User: The target is an acetyltransferase from the Terrabacteria group.

Target sequence: MSQRFQPDGRSNRERMLSGDEYIADDPDLQREWNRAANLVAAFNSTEGDDHVARDRILRELLGSVGEGTVVRPPLRCDYGYQTHIGARTFVNWGLICLDVARITIGDDVKIGPNVQLLTATHPIEPEPRRAKWEGSNVVAVGNPARIFRDIEG

Starting minibinder: GVEVEIDKDGVTITVGKATVRLPLENAEHEIKNLQIERDDKLYQFDLTLTKDEDGKVKLKSLTIIKTDLSQ

Expert: All structures and binding effects discussed here are computed rather than measured.

User: In the first trial, would swapping His29 to Ile make the binder better?

Expert: Probably, yes, by a large predicted margin, making this the incumbent, the design later swaps build on. In binder strand 4, His29 rests against target Thr119, whereas Ile only grazes target Leu118. The pose shifts, and binder Val20 gains target Ile105. Isoleucine is hydrophobic and favors strands, so it may help by steadying this one.

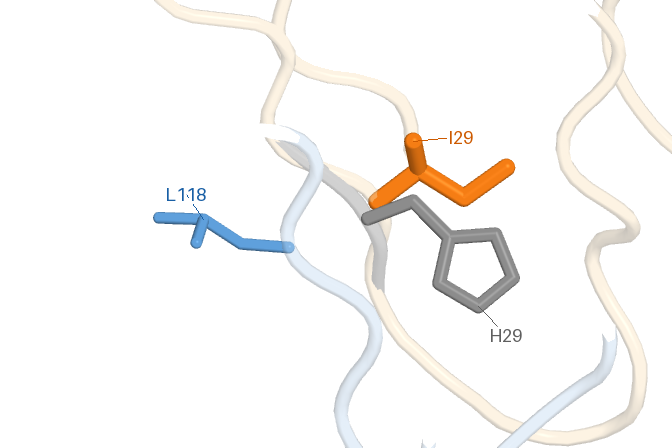
His29 to Ile near target Leu118, with the old binder overlaid on the new pose, old side chain gray, new orange and target blue. In every panel, a dashed line is a polar contact in that particular model; the description keeps to bonds found in a majority of the models.

User: Assess whether Glu53 to Tyr with Ile64 to Met is likely to gain or lose affinity.

Expert: It is predicted to lose affinity, so the incumbent stays. Loop position 53 has no lasting target contact either way. In strand 7, position 64 trades a light touch on target Arg149 for packing against Ile151. These contacts don't explain the loss.

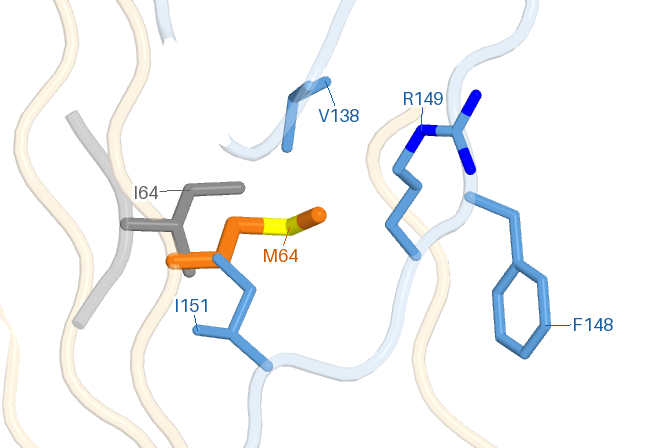
Ile64 to Met near target Phe148, Arg149 and Ile151.

User: Would the binder bind better or worse after Ile31 to Phe and Leu34 to His?

Expert: Far worse, the prediction says, and both are dropped. Ile31 in strand 4 and Leu34 in strand 5 lie against target Leu117 and Val115, respectively. The variant cannot be placed reliably. Extra bulk or polarity may disrupt this hydrophobic patch.

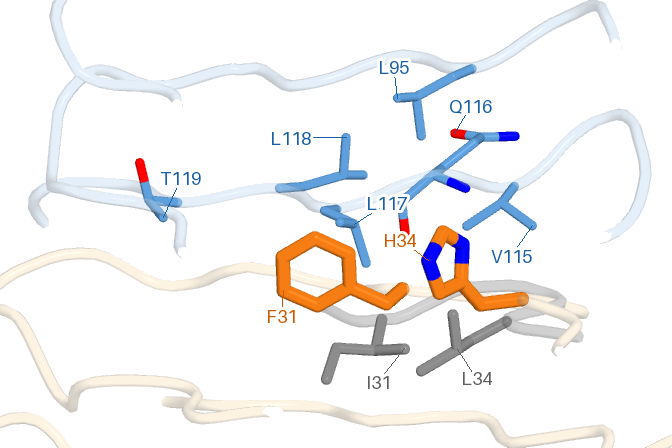
Ile31 to Phe and Leu34 to His, overlaid on the earlier pose near target Val115 and Leu117.

User: Would Ile29 to Asn improve the binder?

Expert: Probably not; it is predicted to be far worse, so Ile stays. Asn exchanges the light contact with target Leu118 for packing against Thr119, as His had. Both polar residues fare poorly, suggesting that hydrophobicity or strand preference matters more than that contact.

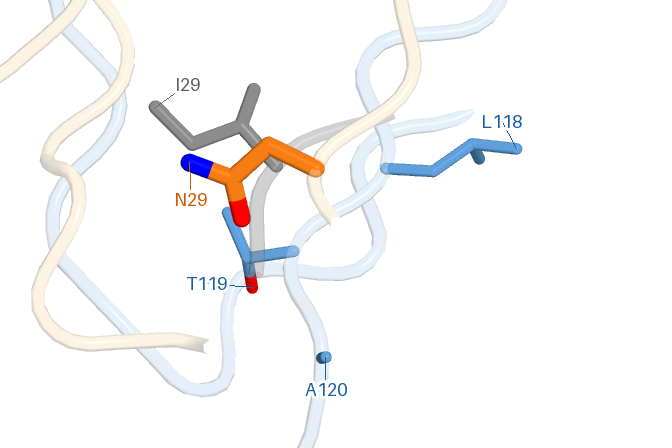
Ile29 to Asn near target Leu118, Thr119 and Ala120.

User: Is Glu3 to Asp with Ile36 to Leu likely to gain or lose affinity?

Expert: A large loss is predicted, and neither is kept. In strand 5, Ile36 sits against target Val109, while Leu merely brushes Val109, Lys110 and Ile111. Asp3 in strand 1 picks up a faint contact with target Gly142. Looser packing at 36 is plausibly responsible, though the trial doesn't isolate it.

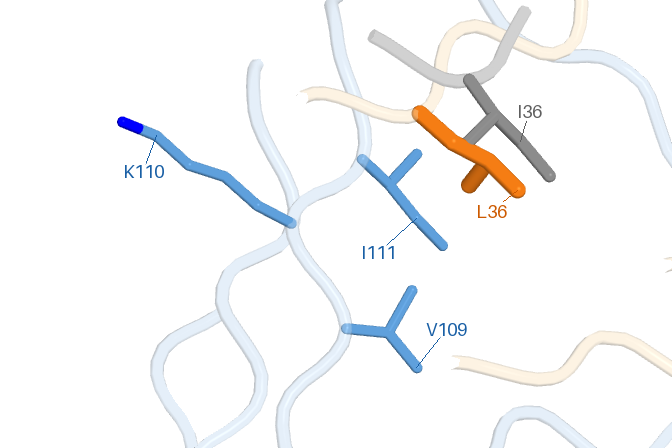
Ile36 to Leu near target Val109, Lys110 and Ile111.

User: Would binding be better or worse after Ala18 to Phe and Leu59 to Phe?

Expert: Far worse, as modelled, so the incumbent stands. Ala18 in strand 3 nestles against target Val109, while Leu59 in strand 7 has no stable target contact. The variant's pose is uncertain. A ring might crowd the interface at 18 or disturb the fold at 59.

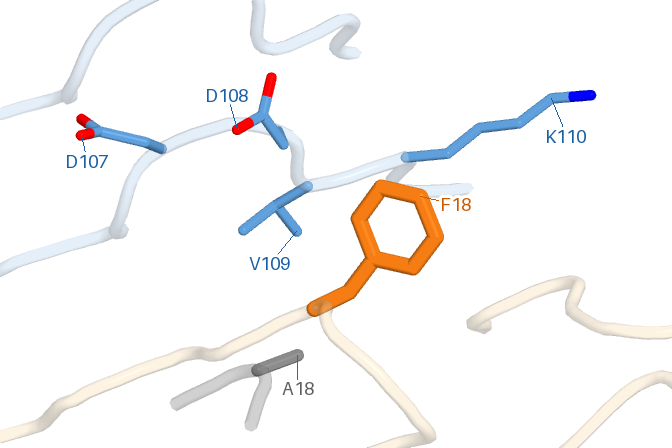
Ala18 to Phe near target Asp108, Val109 and Lys110.

User: Would Ala27 to Asn with Lys58 to Glu make the binder better?

Expert: Probably, yes; the predicted gain makes it the incumbent. Loop residue Ala27 lies against target Ala120 and Thr121, whereas Asn only skims Ala120 and His122. Position 58 in strand 7 has no consistent target partner either way. The pose moves, but the contacts leave the gain unexplained.

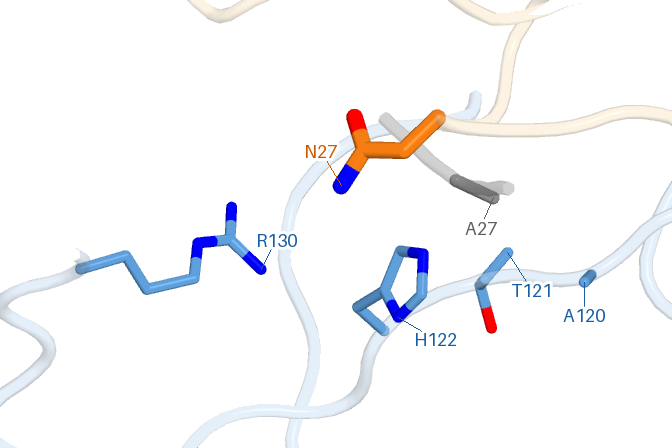
Ala27 to Asn near target Ala120, Thr121 and His122.

User: Assess whether Glu3 to Asp with Asp7 to Gln gains or loses affinity.

Expert: Likely neither; predicted affinity holds, as does the incumbent. These strand 1 positions lose faint contacts, 3 with target Ile147 and 7 with Gly142 and Asn143. Those may be dispensable, or offset by binder Asn26 newly hydrogen bonding to target Ala120.

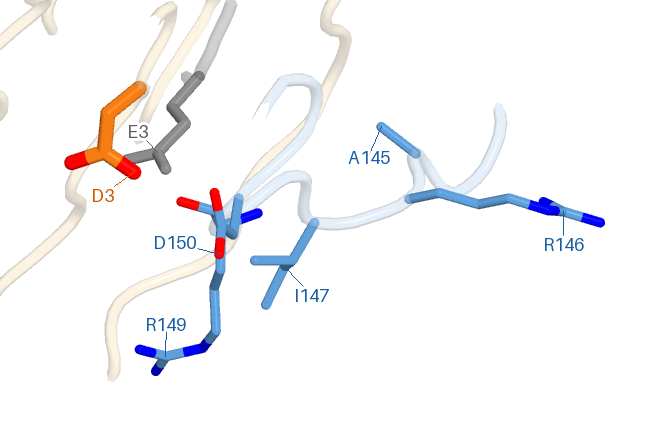
Glu3 to Asp near target Arg146, Ile147 and Arg149.

User: Would the binder bind better or worse after Lys56 to Gln?

Expert: Neither; binding is expected to be similar, and Lys stays. Neither residue steadily engages the target from this strand 7 position, which probably explains the indifference.

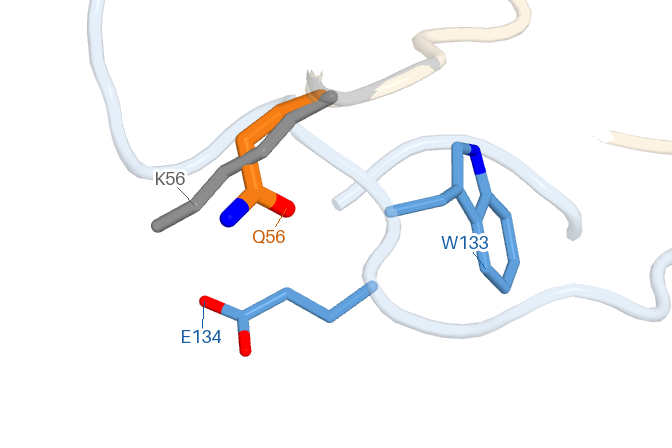
Lys56 to Gln, overlaid on the new pose near target Trp133 and Glu134.

User: Would Glu25 to Asn with Glu37 to Asp improve it?

Expert: Probably not; the prediction is about level, and the incumbent remains. Loop position 25 loosens its contact with target Ser18. In strand 5, the shorter Asp37 keeps the backbone hydrogen bond to target Lys110 but loses the packing and salt bridge. New backbone bonds from binder Leu62 and Ile64 to target Lys132 and Glu134 may compensate.

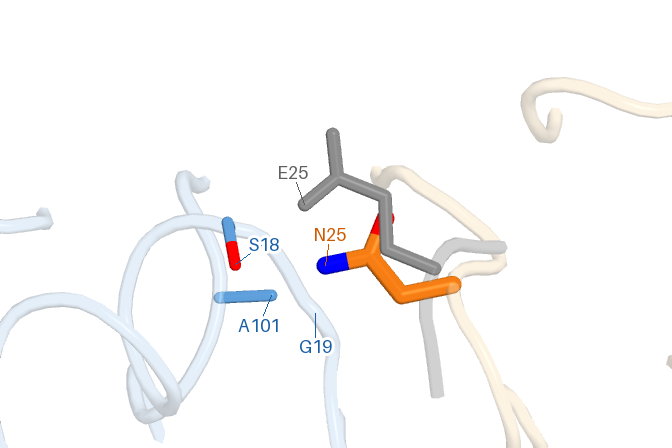
Glu25 to Asn, overlaid on the new pose near target Ser18, Gly19 and Ala101.

User: Is Glu5 to Ala with Ile64 to Leu likely to gain or lose affinity?

Expert: It is predicted to lose a great deal, so both are discarded. Glu5 in strand 1 has no regular target contact, and Ile64 only grazes target Phe148. Such sparse contacts don't explain why the variant lacks a dependable pose.

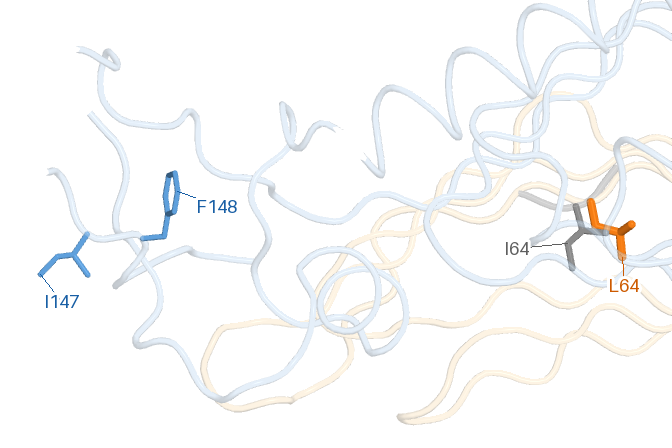
Ile64 to Leu near target Ile147 and Phe148.

User: Would binding be better or worse after Val4 to Leu and Lys56 to Asp?

Expert: Neither; computed binding is similar, and the incumbent stays. In strand 1, position 4 moves its glancing contact from target Arg146 to Val138 and Val139. Binder Asp56 and Asp52 gain salt bridges to target Lys132, with no evident net benefit.

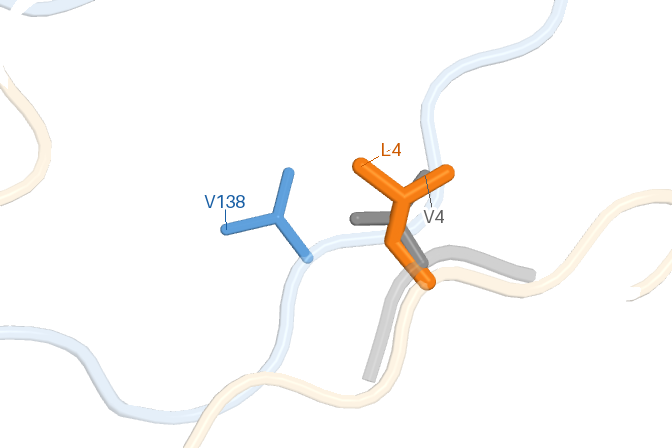
Val4 to Leu, overlaid on the new pose near target Val138.

User: Would Asn26 to Thr with Lys51 to Asn make the binder better?

Expert: Probably not; it looks unchanged in the prediction, so neither carries forward. Thr26 keeps the loop against target Thr121 and adds packing and a hydrogen bond to the backbone of Ala120. Position 51 in strand 6 still has no steady partner on the target.

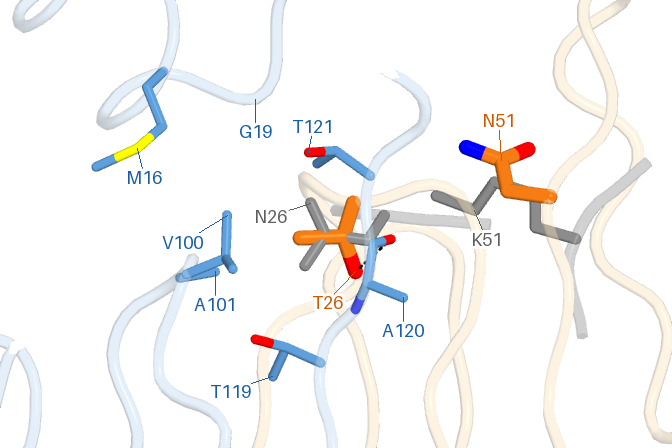
Asn26 to Thr and Lys51 to Asn, with target Ala120 and Thr121.

User: Assess whether Val20 to Ile with Asn26 to Met gains or loses affinity.

Expert: Likely neither; modelled affinity holds, leaving the incumbent in place. In strand 3, Ile20 retains target Ile105 but loses Leu117. Met26 leaves target Thr121 for Met16, Gly19 and Tyr22, and binder Val4 gains a backbone bond to target Phe148. Gains and losses may cancel.

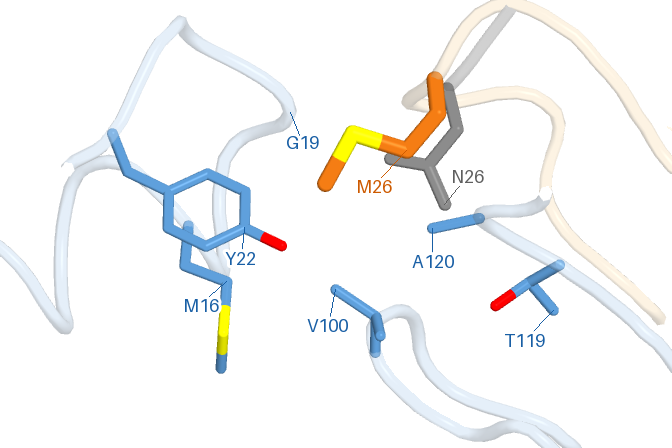
Asn26 to Met, overlaid on the new pose near target Met16, Gly19 and Tyr22.

User: Would it bind better or worse after Lys17 to Glu and Pro23 to Ser?

Expert: Better, by prediction, and this becomes the incumbent. Pro23 in strand 3 rests against target Ala101 and Arg102. Ser keeps Arg102 and adds a backbone hydrogen bond to it, plausibly because it has the amide hydrogen proline lacks. Loop position 17 loses a slight contact with target Asp107, and binder Lys66 gains target Phe148. Neither swap is tested alone.

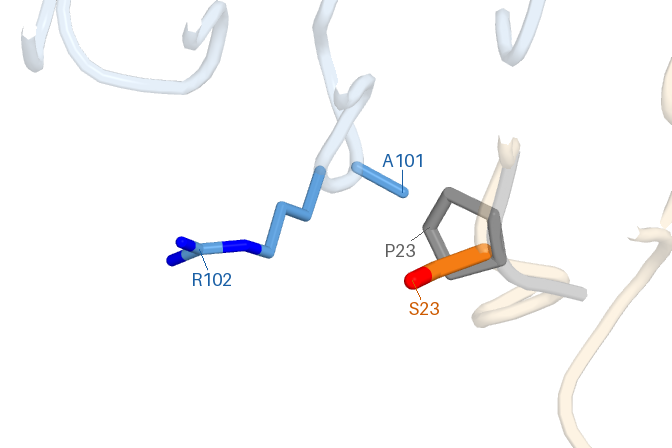
Pro23 to Ser, overlaid on the new pose near target Ala101 and Arg102.

User: Would Ser23 to Pro with Asn27 to Pro improve the binder?

Expert: Probably not; predicted binding is worse, and both are dropped. Pro27 extends the loop's contact from target Thr121 to Ala120 and His122, but Pro23 forfeits the backbone bond to target Arg102, and binder Lys66 leaves target Phe148. This supports a role for that bond, though Pro27 could also contribute.

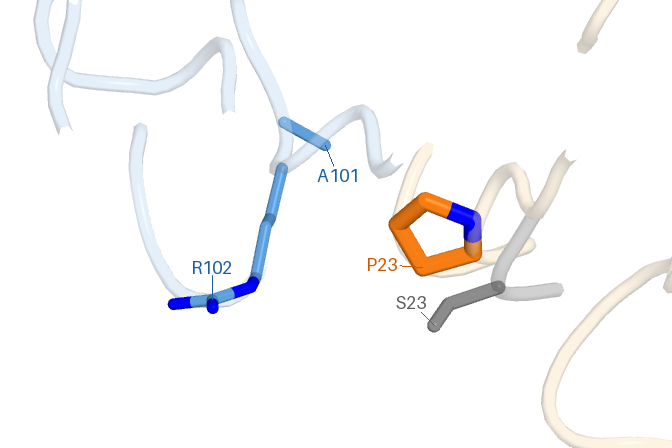
Ser23 to Pro near target Ala101 and Arg102.

User: Is Leu22 to Val with Ile64 to Met likely to gain or lose affinity?

Expert: Likely neither; affinity is expected to hold, and the incumbent stays. In strand 3, Leu22 covers target Ile103, Leu117 and Thr119, while the smaller Val keeps only Leu117. Met64 gives up packing against target Ile147 and Phe148. Binder Leu62 reaching Phe148, and new hydrogen bonds from binder Ser23 and Glu28, may make up the difference.

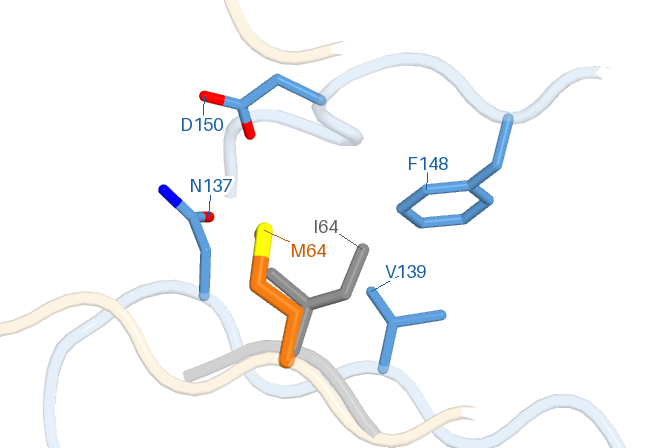
Ile64 to Met, overlaid on the new pose near target Asn137, Phe148 and Asp150.

User: Would binding be better or worse after Ile6 to Leu and Leu22 to Asn?

Expert: Far worse, as computed, so neither is kept. Leu6 in strand 1 gains contact with target Ala145, but Asn22 only brushes the patch Leu22 covered. Since Val is tolerated there, a polar amide beside target Ile103 and Leu117 is a likely cause, though Leu6 can't be excluded.

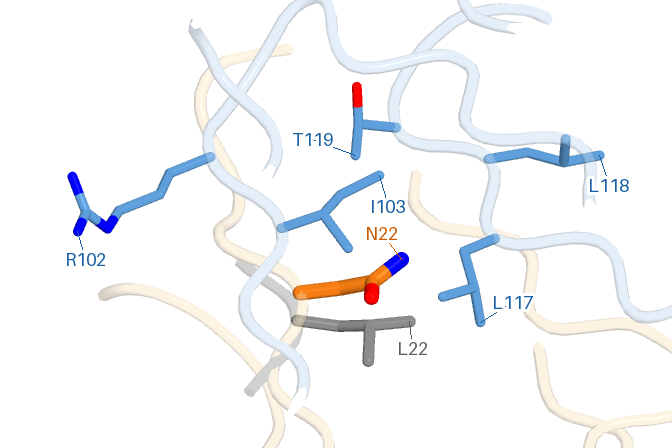
Leu22 to Asn near target Ile103, Leu117 and Thr119.

User: Which design is best overall, and what does this target want?

Expert: The incumbent, predicted to bind far better than the start, carries His29 to Ile, Ala27 to Asn, Lys58 to Glu, Lys17 to Glu and Pro23 to Ser.

Final sequence: GVEVEIDKDGVTITVGEATVRLSLENNEIEIKNLQIERDDKLYQFDLTLTKDEDGKVELKSLTIIKTDLSQ

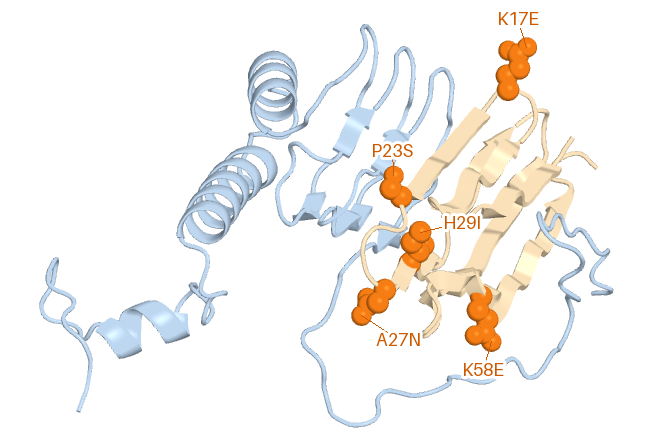
The final complex, with target pale blue, binder pale orange and side chains changed from the start as orange spheres.

The predictions favor backbone pairing: binder Thr19, Arg21 and Ser23 with target Gly106, Thr104 and Arg102, and binder Glu30, Lys32, Gln35 and Glu37 with target Leu118, Gln116, Gly112 and Lys110. They favor aliphatic side chains alongside, with binder Ala18 and Ile36 on target Val109, Leu34 on Val115, and Val20, Leu22 and Ile31 around Leu117. Binder strand 7 adds packing against target Ile147, Phe148 and Ile151.

The clearest preference is Ile over polar His or Asn at binder position 29. Paired swaps suggest, less firmly, avoiding proline at 23, a polar residue at 22, rings at 18, 31 and 34, and Leu at 36 or 64. Added salt bridges to target Lys132 bring no predicted gain.